# Swapping side chains on a nanobody against a Streptomyces helix-turn-helix protein

The target is a helix-turn-helix domain-containing protein from Streptomyces, and the sequence used here may be just one domain of it.

Target sequence: MSVHLLFAAADLSPRQVTPLQKLALMKIADSADDQTRISTPTLQRIASWAGVSENQADEIVWELAESGLLAVDRHEDEVSYRVFPDGVPSLRHR

The binder is a nanobody of 113 residues, starting from this sequence: EVQLVESGGGVVQPGGSLRLSCVASRIIVSSTAMAWYRQTPGNQRDWLATIYRKGHISYADSVKGRFTVSRDNAKNTVYLQMNSLRPEDTALYYCRDERRGYWGQGTLVTVSS

Predicted structure:
Amino acid sequence: MSVHLLFAAADLSPRQVTPLQKLALMKIADSADDQTRISTPTLQRIASWAGVSENQADEIVWELAESGLLAVDRHEDEVSYRVFPDGVPSLRHR
Amino acid sequence: EVQLVESGGGVVQPGGSLRLSCVASRIIVSSTAMAWYRQTPGNQRDWLATIYRKGHISYADSVKGRFTVSRDNAKNTVYLQMNSLRPEDTALYYCRDERRGYWGQGTLVTVSS
């Protein structure tokens, strides 16, 4: 569990993520190891947290991957994530 | 059944170029994240690049600047343009539907003088 990564996800702006994307990312970040950033929540748990179907959660996960906020590592039937909510440049960065 | 068929592999000299194709059936390449991998004997498959639904492309550092991914939605095909080829690029090249886990059969690229 990483409180740091969870709050970094919560602080993302509306220009970076939609509300559902933020909720999903917050769940993935909540379950992440603070040092490795590796998180292994099931798609079902992500969907439940975000209040969406598993199909919608899958779409959201891949949208987050496309924006660079997480990486998806798939090995056969096992899925893990690496999460980067604090590594995404703010639109107001200096 | 989902099928991914790679083609365009062959023998090329160092410094040369090659374009690989991955034609998909029973999936739409723009509805998923499509990726390229390569494998040398005795090693695991190495990730090279991914093109996502909305067109963003991520590259492995080892190929950034030399390899380019593109997608032709009308032909349901993803391409890998490989430039400035080196002997260490010799491998079996695969495309993959990253969201569903489907692999192609691979196409062989050999870079030698």
């Amino acid at each position: 569990m990483s409180v740091h990564l969870l709050f970094a996800a919560a602080d993302l702006s509306p220009r970076q993520v939609t509300p559902l994307q933020k909720l999903a990312l917050m769940k993935i970040a909540d379950s992440a190891d603070d040092q490795t950033r590796i998180s292994t929540p099931t798609l079902q748990r992500i969907a439940s947290w975000a209040g969406v179907s598993e199909n919608q959660a899958d779409e959201i996960v891949w949208e987050l991957a496309e924006s660079g906020l997480l990486a998806v590592d798939r090995h056969e039937d096992e899925v893990s994530y690496r999460v980067f909510p604090d590594g995404v440049p703010s639109l107001r960065h200096r | 059944e989902v099928q991914l068929v790679e083609s365009g592999g062959g023998v090329v000299q160092p410094g040369g170029s090659l374009r690989l194709s991955c034609v998909a059936s029973r999936i739409i390449v723009s509805s998923t994240a499509m990726a390229w991998y390569r494998q040398t004997p005795g090693n695991q498959r190495d990730w090279l690049a991914t093109i996502y639904r909305k067109g963003h492309i991520s590259y492995a550092d080892s190929v950034k600047g030399r390899f380019t991914v593109s997608r032709d939605n009308a032909k349901n095909t993803v391409y890998l343009q490989m430039n400035s080829l080196r002997p260490e690029d010799t491998a079996l090249y695969y495309c993959r539907d990253e969201r569903r886990g489907y692999w192609g059969q691979g196409t062989l690229v050999t870079v030698s003088s």

The site centers on a helical stretch of the target bearing Asn55, Asp58, Glu59, Trp62, Ala65 and Glu66, a largely acidic surface with an aromatic ring in its midst. Nearby are Arg74 on a strand, and Gly68 and Glu76 in loops. Both chains are numbered sequentially, without an antibody numbering scheme.

Every structure here is a prediction, and every outcome is calculated from those structures rather than measured. Each candidate makes swaps in the nanobody and is compared with the parent, the best design so far.

## CDR2 and its neighbors along the acidic helix

We begin with R53I and R96K. The binder's Arg53, in CDR2, forms a salt bridge with the target's Glu59, while Arg96 in CDR3 only grazes the target's Arg74. The candidate is predicted to bind worse, and the model cannot place it reliably. Losing a positive charge beside an acidic helix is a plausible cause, though the two swaps cannot be separated.

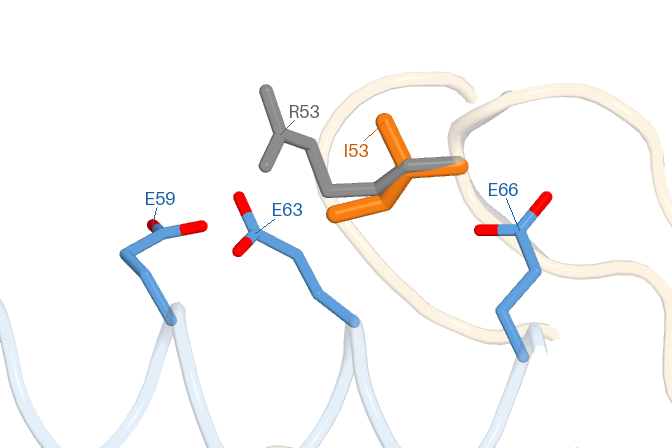
R53I on the parent's pose near target Glu59, Glu63 and Glu66, with the old side chain gray, the new one orange and target residues blue. In every panel, a dashed line is a polar contact in that particular model; the text goes by what most predictions agree on, which may be fewer bonds.

G55K replaces a CDR2 glycine that lightly brushes the target's Glu66. The modelled interaction gets weaker, with no dependable pose. Lysine might seem suited to a glutamate, but glycine allows backbone angles that other residues resist, and this loop may need that freedom.

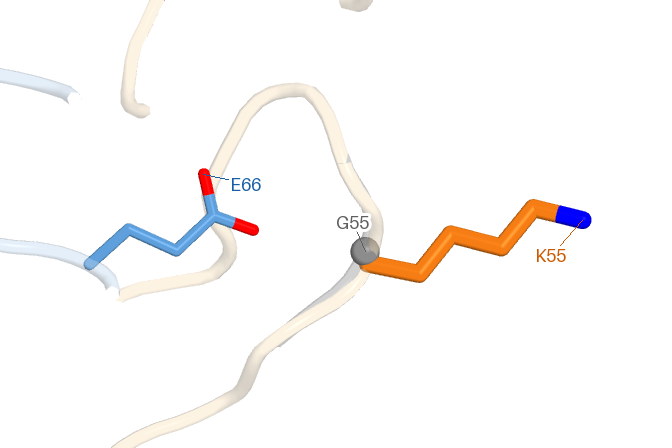
G55K on the parent's pose, beside target Glu66.

Next, Y52F comes with G101L. The binder's Tyr52 lies against the target's Trp62, Ala65 and Glu66, and Gly101 in CDR3 sits at the fringe of the target's Arg74. The pair scores far below the parent and yields no trustworthy complex. Either the missing hydroxyl or the added bulk in CDR3 could be responsible.

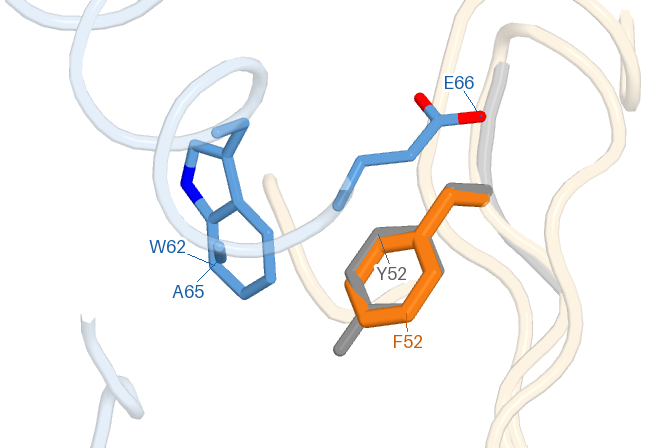
Y52F on the parent's pose, with target Trp62, Ala65 and Glu66.

R53N and G55S change the arginine that pairs with the target's Glu59 and the glycine near its Glu66. This candidate is expected to be a weaker binder, and its placement is uncertain. Asparagine cannot form a salt bridge, and even serine restricts a backbone more than glycine, so both may contribute.

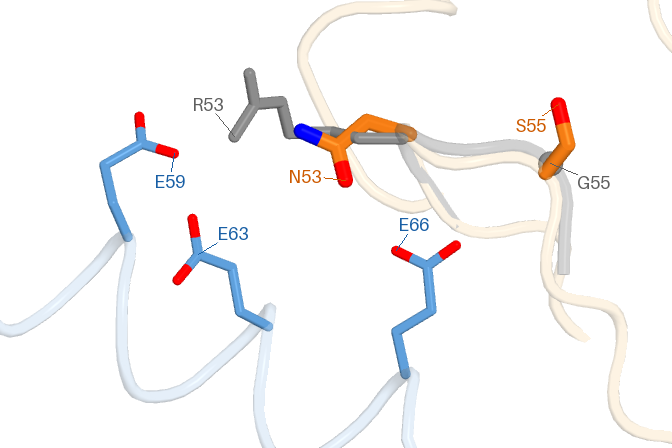
R53N and G55S on the parent's pose, near target Glu59, Glu63 and Glu66.

H56W alters a CDR2 histidine that rests against the target's Glu66 and hydrogen-bonds to it through its own backbone. The candidate scores about level with the parent, which stays in place, but the pose shifts. Trp56 hydrogen-bonds to the backbone of the target's Ala65 and Glu66 and contacts Ala65, Gly68, Ala71, Val88 and Leu91. The binder's framework residues Tyr37, Gln44 and Trp47 meet the target's Arg74, Glu76 and Asp73, respectively, while Arg53 loses its salt bridge. The gains and losses appear to cancel.

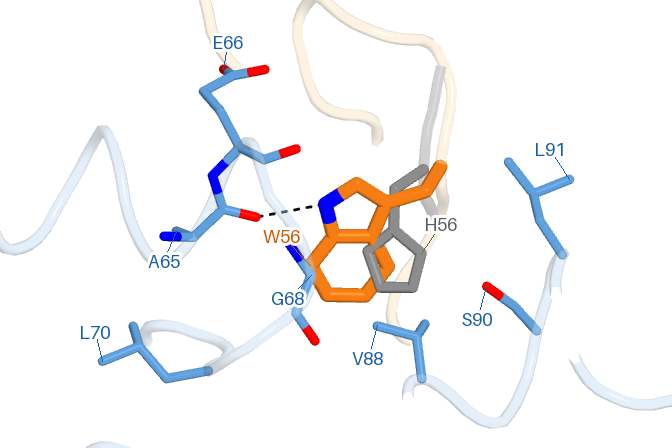
H56W with the old binder laid onto the new pose, near target Ala65, Glu66, Gly68, Val88 and Leu91.

Y52F now appears with G101S, again changing the tyrosine over the target's Trp62, Ala65 and Glu66 and the glycine near its Arg74. The calculation strongly disfavors the pair and settles on no reliable arrangement. Serine does not avoid the drop seen with leucine, which points toward the lost hydroxyl or a need for glycine at 101, without deciding between them.

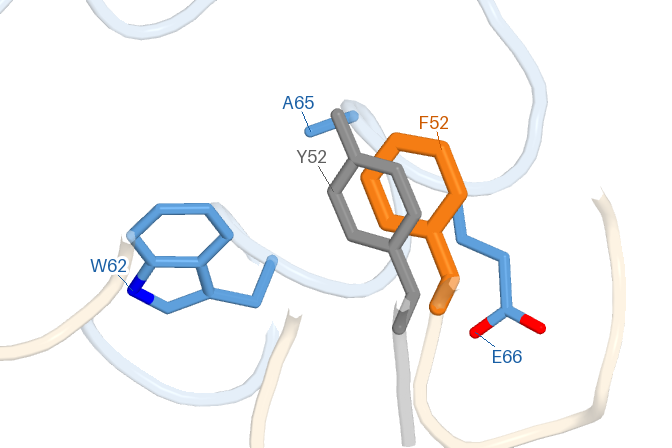
Y52F beside target Trp62, Ala65 and Glu66.

## CDR3 around the target's Trp62

R99T replaces a well-connected residue. The binder's Arg99 forms salt bridges with the target's Asp58 and Glu59, lies along Trp62, and hydrogen-bonds through its backbone to Arg74. The candidate is predicted to bind far worse and cannot be docked with confidence. The likely reason is that arginine supplies both a long stem for the ring and a charged tip for the acids, and threonine offers neither.

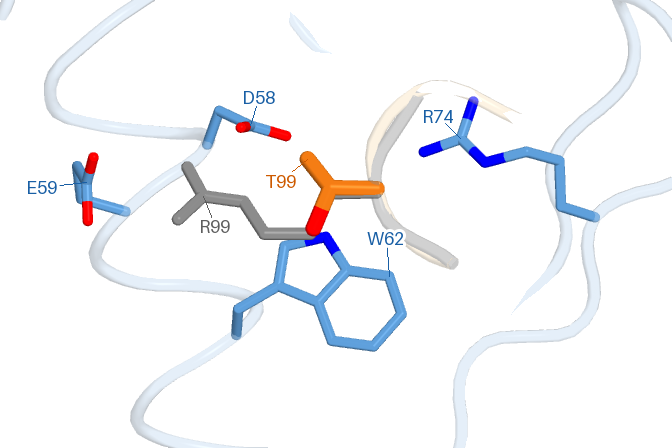
R99T on the parent's pose, with target Asp58, Glu59, Trp62 and Arg74.

E98N and R99Q change that same arginine and its neighbor Glu98, which also leans on the target's Trp62. The modelled interaction weakens, and the binding geometry is unresolved. Glutamine keeps some of arginine's length without its charge, consistent with a need for charge here, although E98N may share the responsibility.

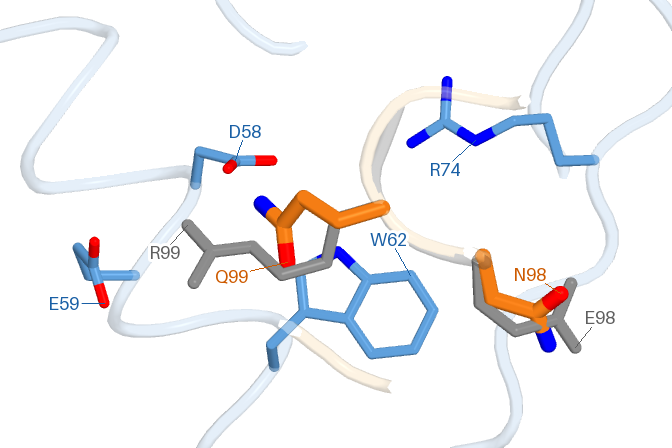
R99Q and E98N on the parent's pose, with target Asp58, Glu59, Trp62 and Arg74.

## The rim near the target's Arg92 and the adjoining core

I28T in CDR1 and S58D in CDR2 replace residues that make no consistent contact with the target. The candidate is predicted to bind better and becomes the parent. Thr28 still makes no steady contact, but the binder's new Asp58 forms a salt bridge with the target's Arg92. The binder's Arg53 switches from Glu59 to Glu63, and Arg99 loses its bridge to Glu59. The new charge pair at the rim is the most visible explanation, though neither swap is tested alone.

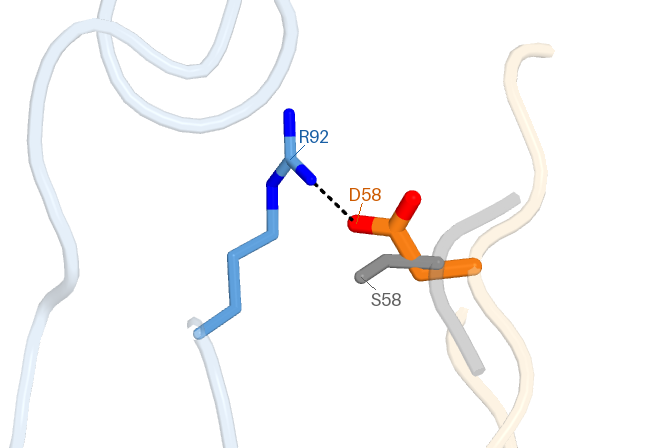
S58D beside target Arg92.

T50Y enlarges a CDR2 threonine that only skims the target's His93. It scores far below the parent, leaving no credible pose. The ring probably needs more room than this spot provides.

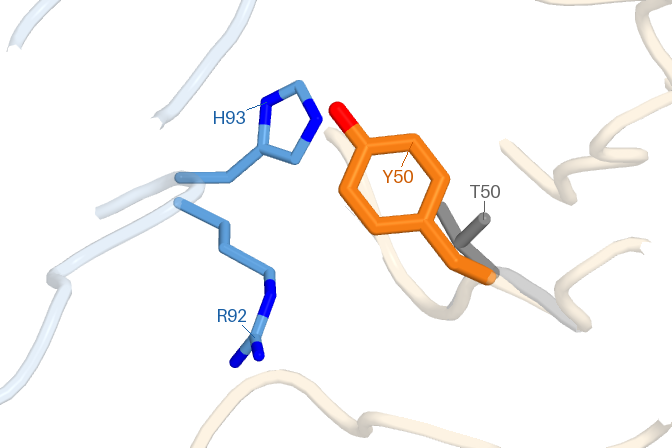
T50Y on the parent's pose, near target Arg92 and His93.

Y52F and H56R change the tyrosine against the target's Trp62, Ala65 and Glu66 and the histidine bonded to Glu66. The result is expected to be a weaker binder. Phe52 keeps the tyrosine's partners, while Arg56 lies against Glu66 and hydrogen-bonds to the target's backbone at Glu66 and Ser67. These contacts do not explain the decline, though the missing hydroxyl is common to all three Y52F candidates so far.

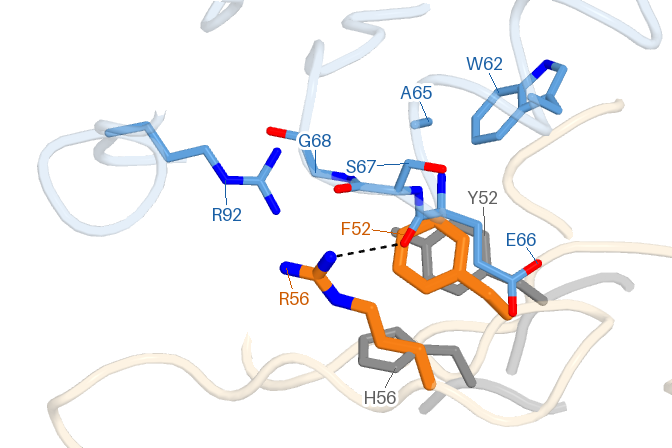
Y52F and H56R, with target Trp62, Ala65, Glu66, Ser67 and Arg92.

H56K puts lysine in place of the histidine that touches and hydrogen-bonds to the target's Glu66. Predicted binding is essentially unchanged, so the parent stays. Lys56 preserves those contacts and adds a hydrogen bond to the backbone of Glu66, while the backbone of the binder's Glu98 bonds to the target's Arg74. The extra bonds bring no evident benefit here.

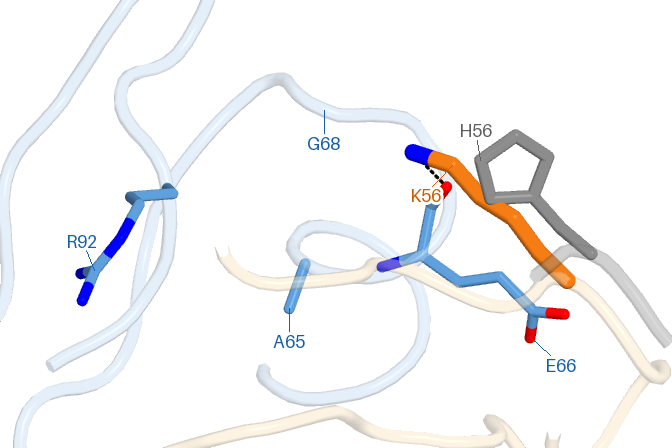
H56K near target Ala65, Glu66, Gly68 and Arg92.

D58S and E98P replace the binder's aspartate paired with the target's Arg92 and its glutamate resting on Trp62. The modelled interaction gets much weaker, and no convincing complex emerges. The starting design managed with Ser58, so suspicion falls on proline, which constrains the CDR3 backbone right beside Arg99. The lost salt bridge may add to the cost.

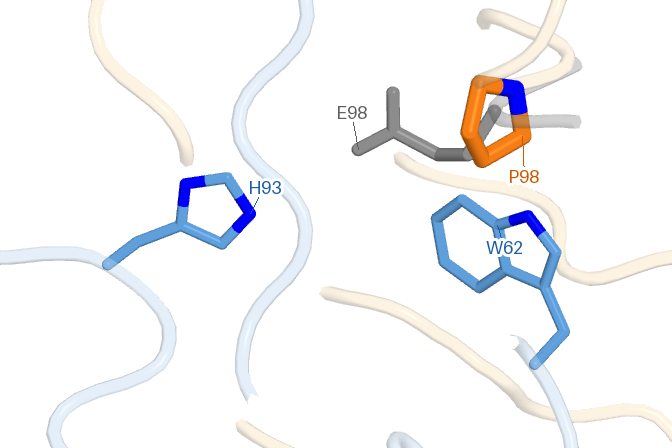
E98P on the parent's pose, with target Trp62 and His93.

Y52E comes with R96G. The binder's Tyr52 covers the target's Trp62, Ala65 and Glu66, and its Arg96 sits close to the like-charged Arg74. The pair is heavily disfavored by the calculation, with no secure placement. Any relief from repulsion may be outweighed by trading a ring for an acid beside Glu66, and glycine could also loosen the base of CDR3.

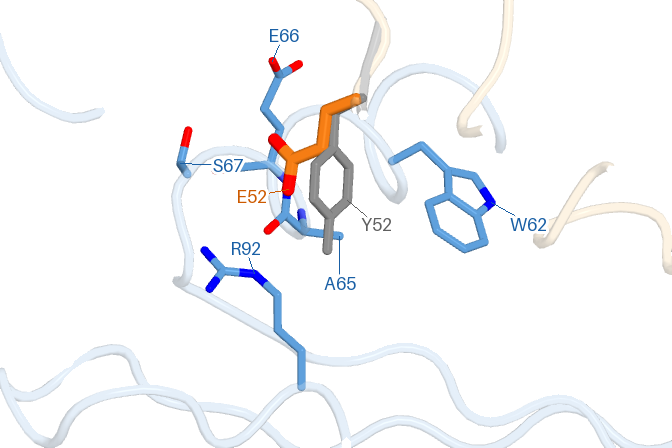
Y52E on the parent's pose, with target Trp62, Ala65, Glu66 and Arg92.

## The three loops across the helix face

A33V and R53K change a CDR1 alanine touching the target's Trp62 and the arginine now paired with Glu63. This candidate scores above the parent and takes its place. Val33 still meets Trp62, and Lys53 forms a salt bridge with Glu59. The binder's His56 gains a hydrogen bond to the target's Arg92, and the backbone bond to Arg74 passes from the binder's Arg99 to Glu98. Valine may fill the space by the ring more snugly while lysine preserves the charge, but the credit belongs to the pair.

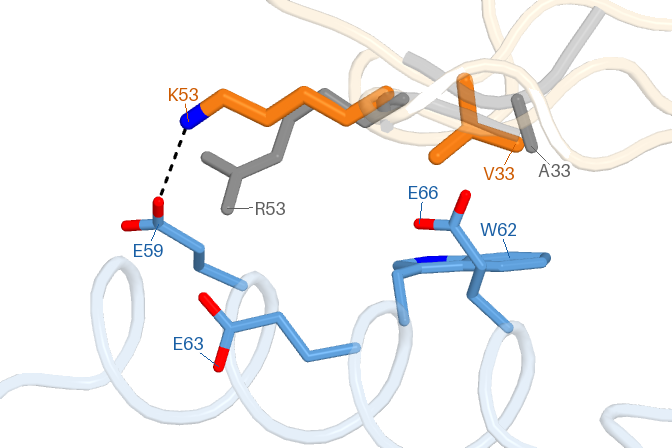
R53K and A33V, with target Glu59, Trp62, Glu63 and Glu66.

H56K is tried on this parent, where the histidine touches and hydrogen-bonds to both Glu66 and Arg92 of the target. The candidate is expected to be a stronger binder and is carried forward. Lys56 gives up Arg92, keeps the Glu66 contacts and adds a hydrogen bond to that residue's backbone. It made the same contacts earlier without a gain, so they do not explain the difference. The value of this swap apparently depends on its surroundings, here Val33 and Lys53.

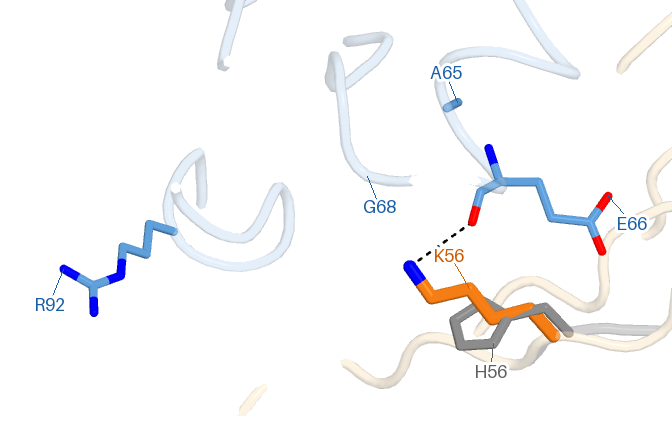
H56K beside target Ala65, Glu66, Gly68 and Arg92.

R99L replaces an arginine that now hydrogen-bonds to the target's Asn55, forms a salt bridge with its Asp58, and lies across Asp58, Glu59 and Trp62. The candidate is predicted to bind worse. Leu99 still touches those last three residues but makes none of the polar bonds. Together with threonine and glutamine, this suggests that covering the surface is not enough and that the charged tip matters.

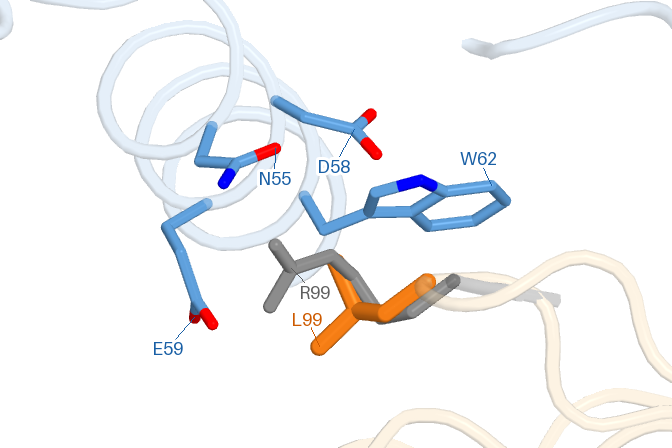
R99L with target Asn55, Asp58, Glu59 and Trp62.

Y52W enlarges the ring that sits against the target's Trp62, Ala65 and Glu66. It scores far below the parent. Trp52 keeps those partners, and hydrogen bonds appear from the binder's Thr50 to His93 and from its Arg99 backbone to Arg74. However, the binder's Gly55 and Lys56 lose their backbone bonds to Glu66, and Glu98 loses a salt bridge with Arg74. The larger ring seems to push CDR2 out of position.

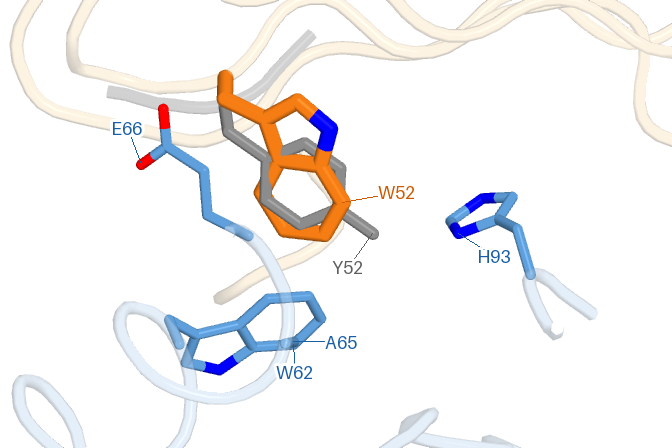
Y52W with target Trp62, Ala65, Glu66 and His93.

Y52W and D58E combine a change to that same ring, over the target's Trp62, Ala65 and Glu66, with one at the binder's Asp58, which has no stable contact in this parent. The modelled interaction gets far weaker. Glu58 forms a salt bridge with the target's Arg92, which Trp52 also reaches, and the Arg99 backbone again bonds to Arg74. But Gly55 and Lys56 again lose their backbone bonds to Glu66, and Lys56 no longer rests against it. A charge pair at the rim apparently cannot make up for a disturbed center.

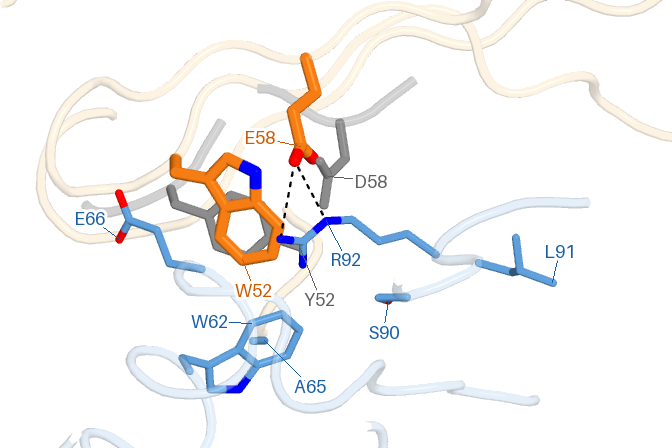
Y52W and D58E, with target Trp62, Ala65, Glu66 and Arg92.

## The whole interface

The best design carries I28T, A33V, R53K, H56K and S58D. It is predicted to bind far better than the start, although its modelled interface is only moderately confident.

Final sequence: EVQLVESGGGVVQPGGSLRLSCVASRITVSSTVMAWYRQTPGNQRDWLATIYKKGKIDYADSVKGRFTVSRDNAKNTVYLQMNSLRPEDTALYYCRDERRGYWGQGTLVTVSS

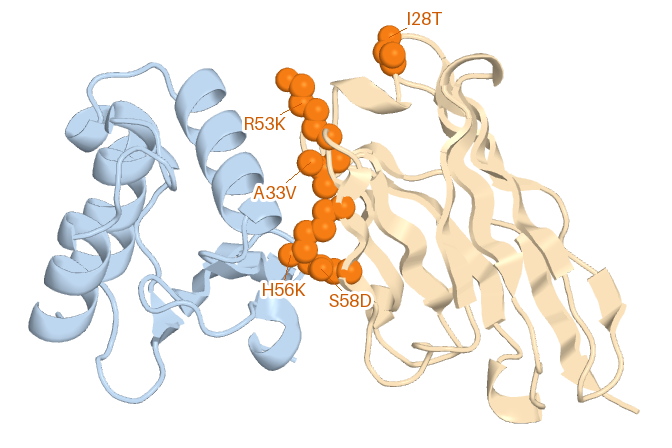
The final complex, with the target pale blue, the binder pale orange and side chains that differ from the start as orange spheres.

The predictions favor a binder that surrounds the target's Trp62 and complements the acids beside it. Tyrosine at binder position 52 appears to fit best, joined at the tryptophan by a small hydrophobic residue at 33 and by Glu98, which also pairs with the target's Arg74. Arginine is favored at 99, reaching the target's Asn55 and Asp58, as is a positive residue at 53 facing Glu59.

The backbone of binder residues 54 to 56 holds the target's Glu66, with glycine preferred at 55 and lysine helpful at 56 alongside Val33 and Lys53. An acid at binder position 58 can reach the target's Arg92, but that contact does not persist in the final design.

The calculations argue against bulkier rings at 50 or 52, lysine at 55 and uncharged replacements at 99. With less certainty, because these swaps came in pairs, they also discourage phenylalanine or glutamate at 52, a neutral residue at 53, proline at 98 and replacing Gly101.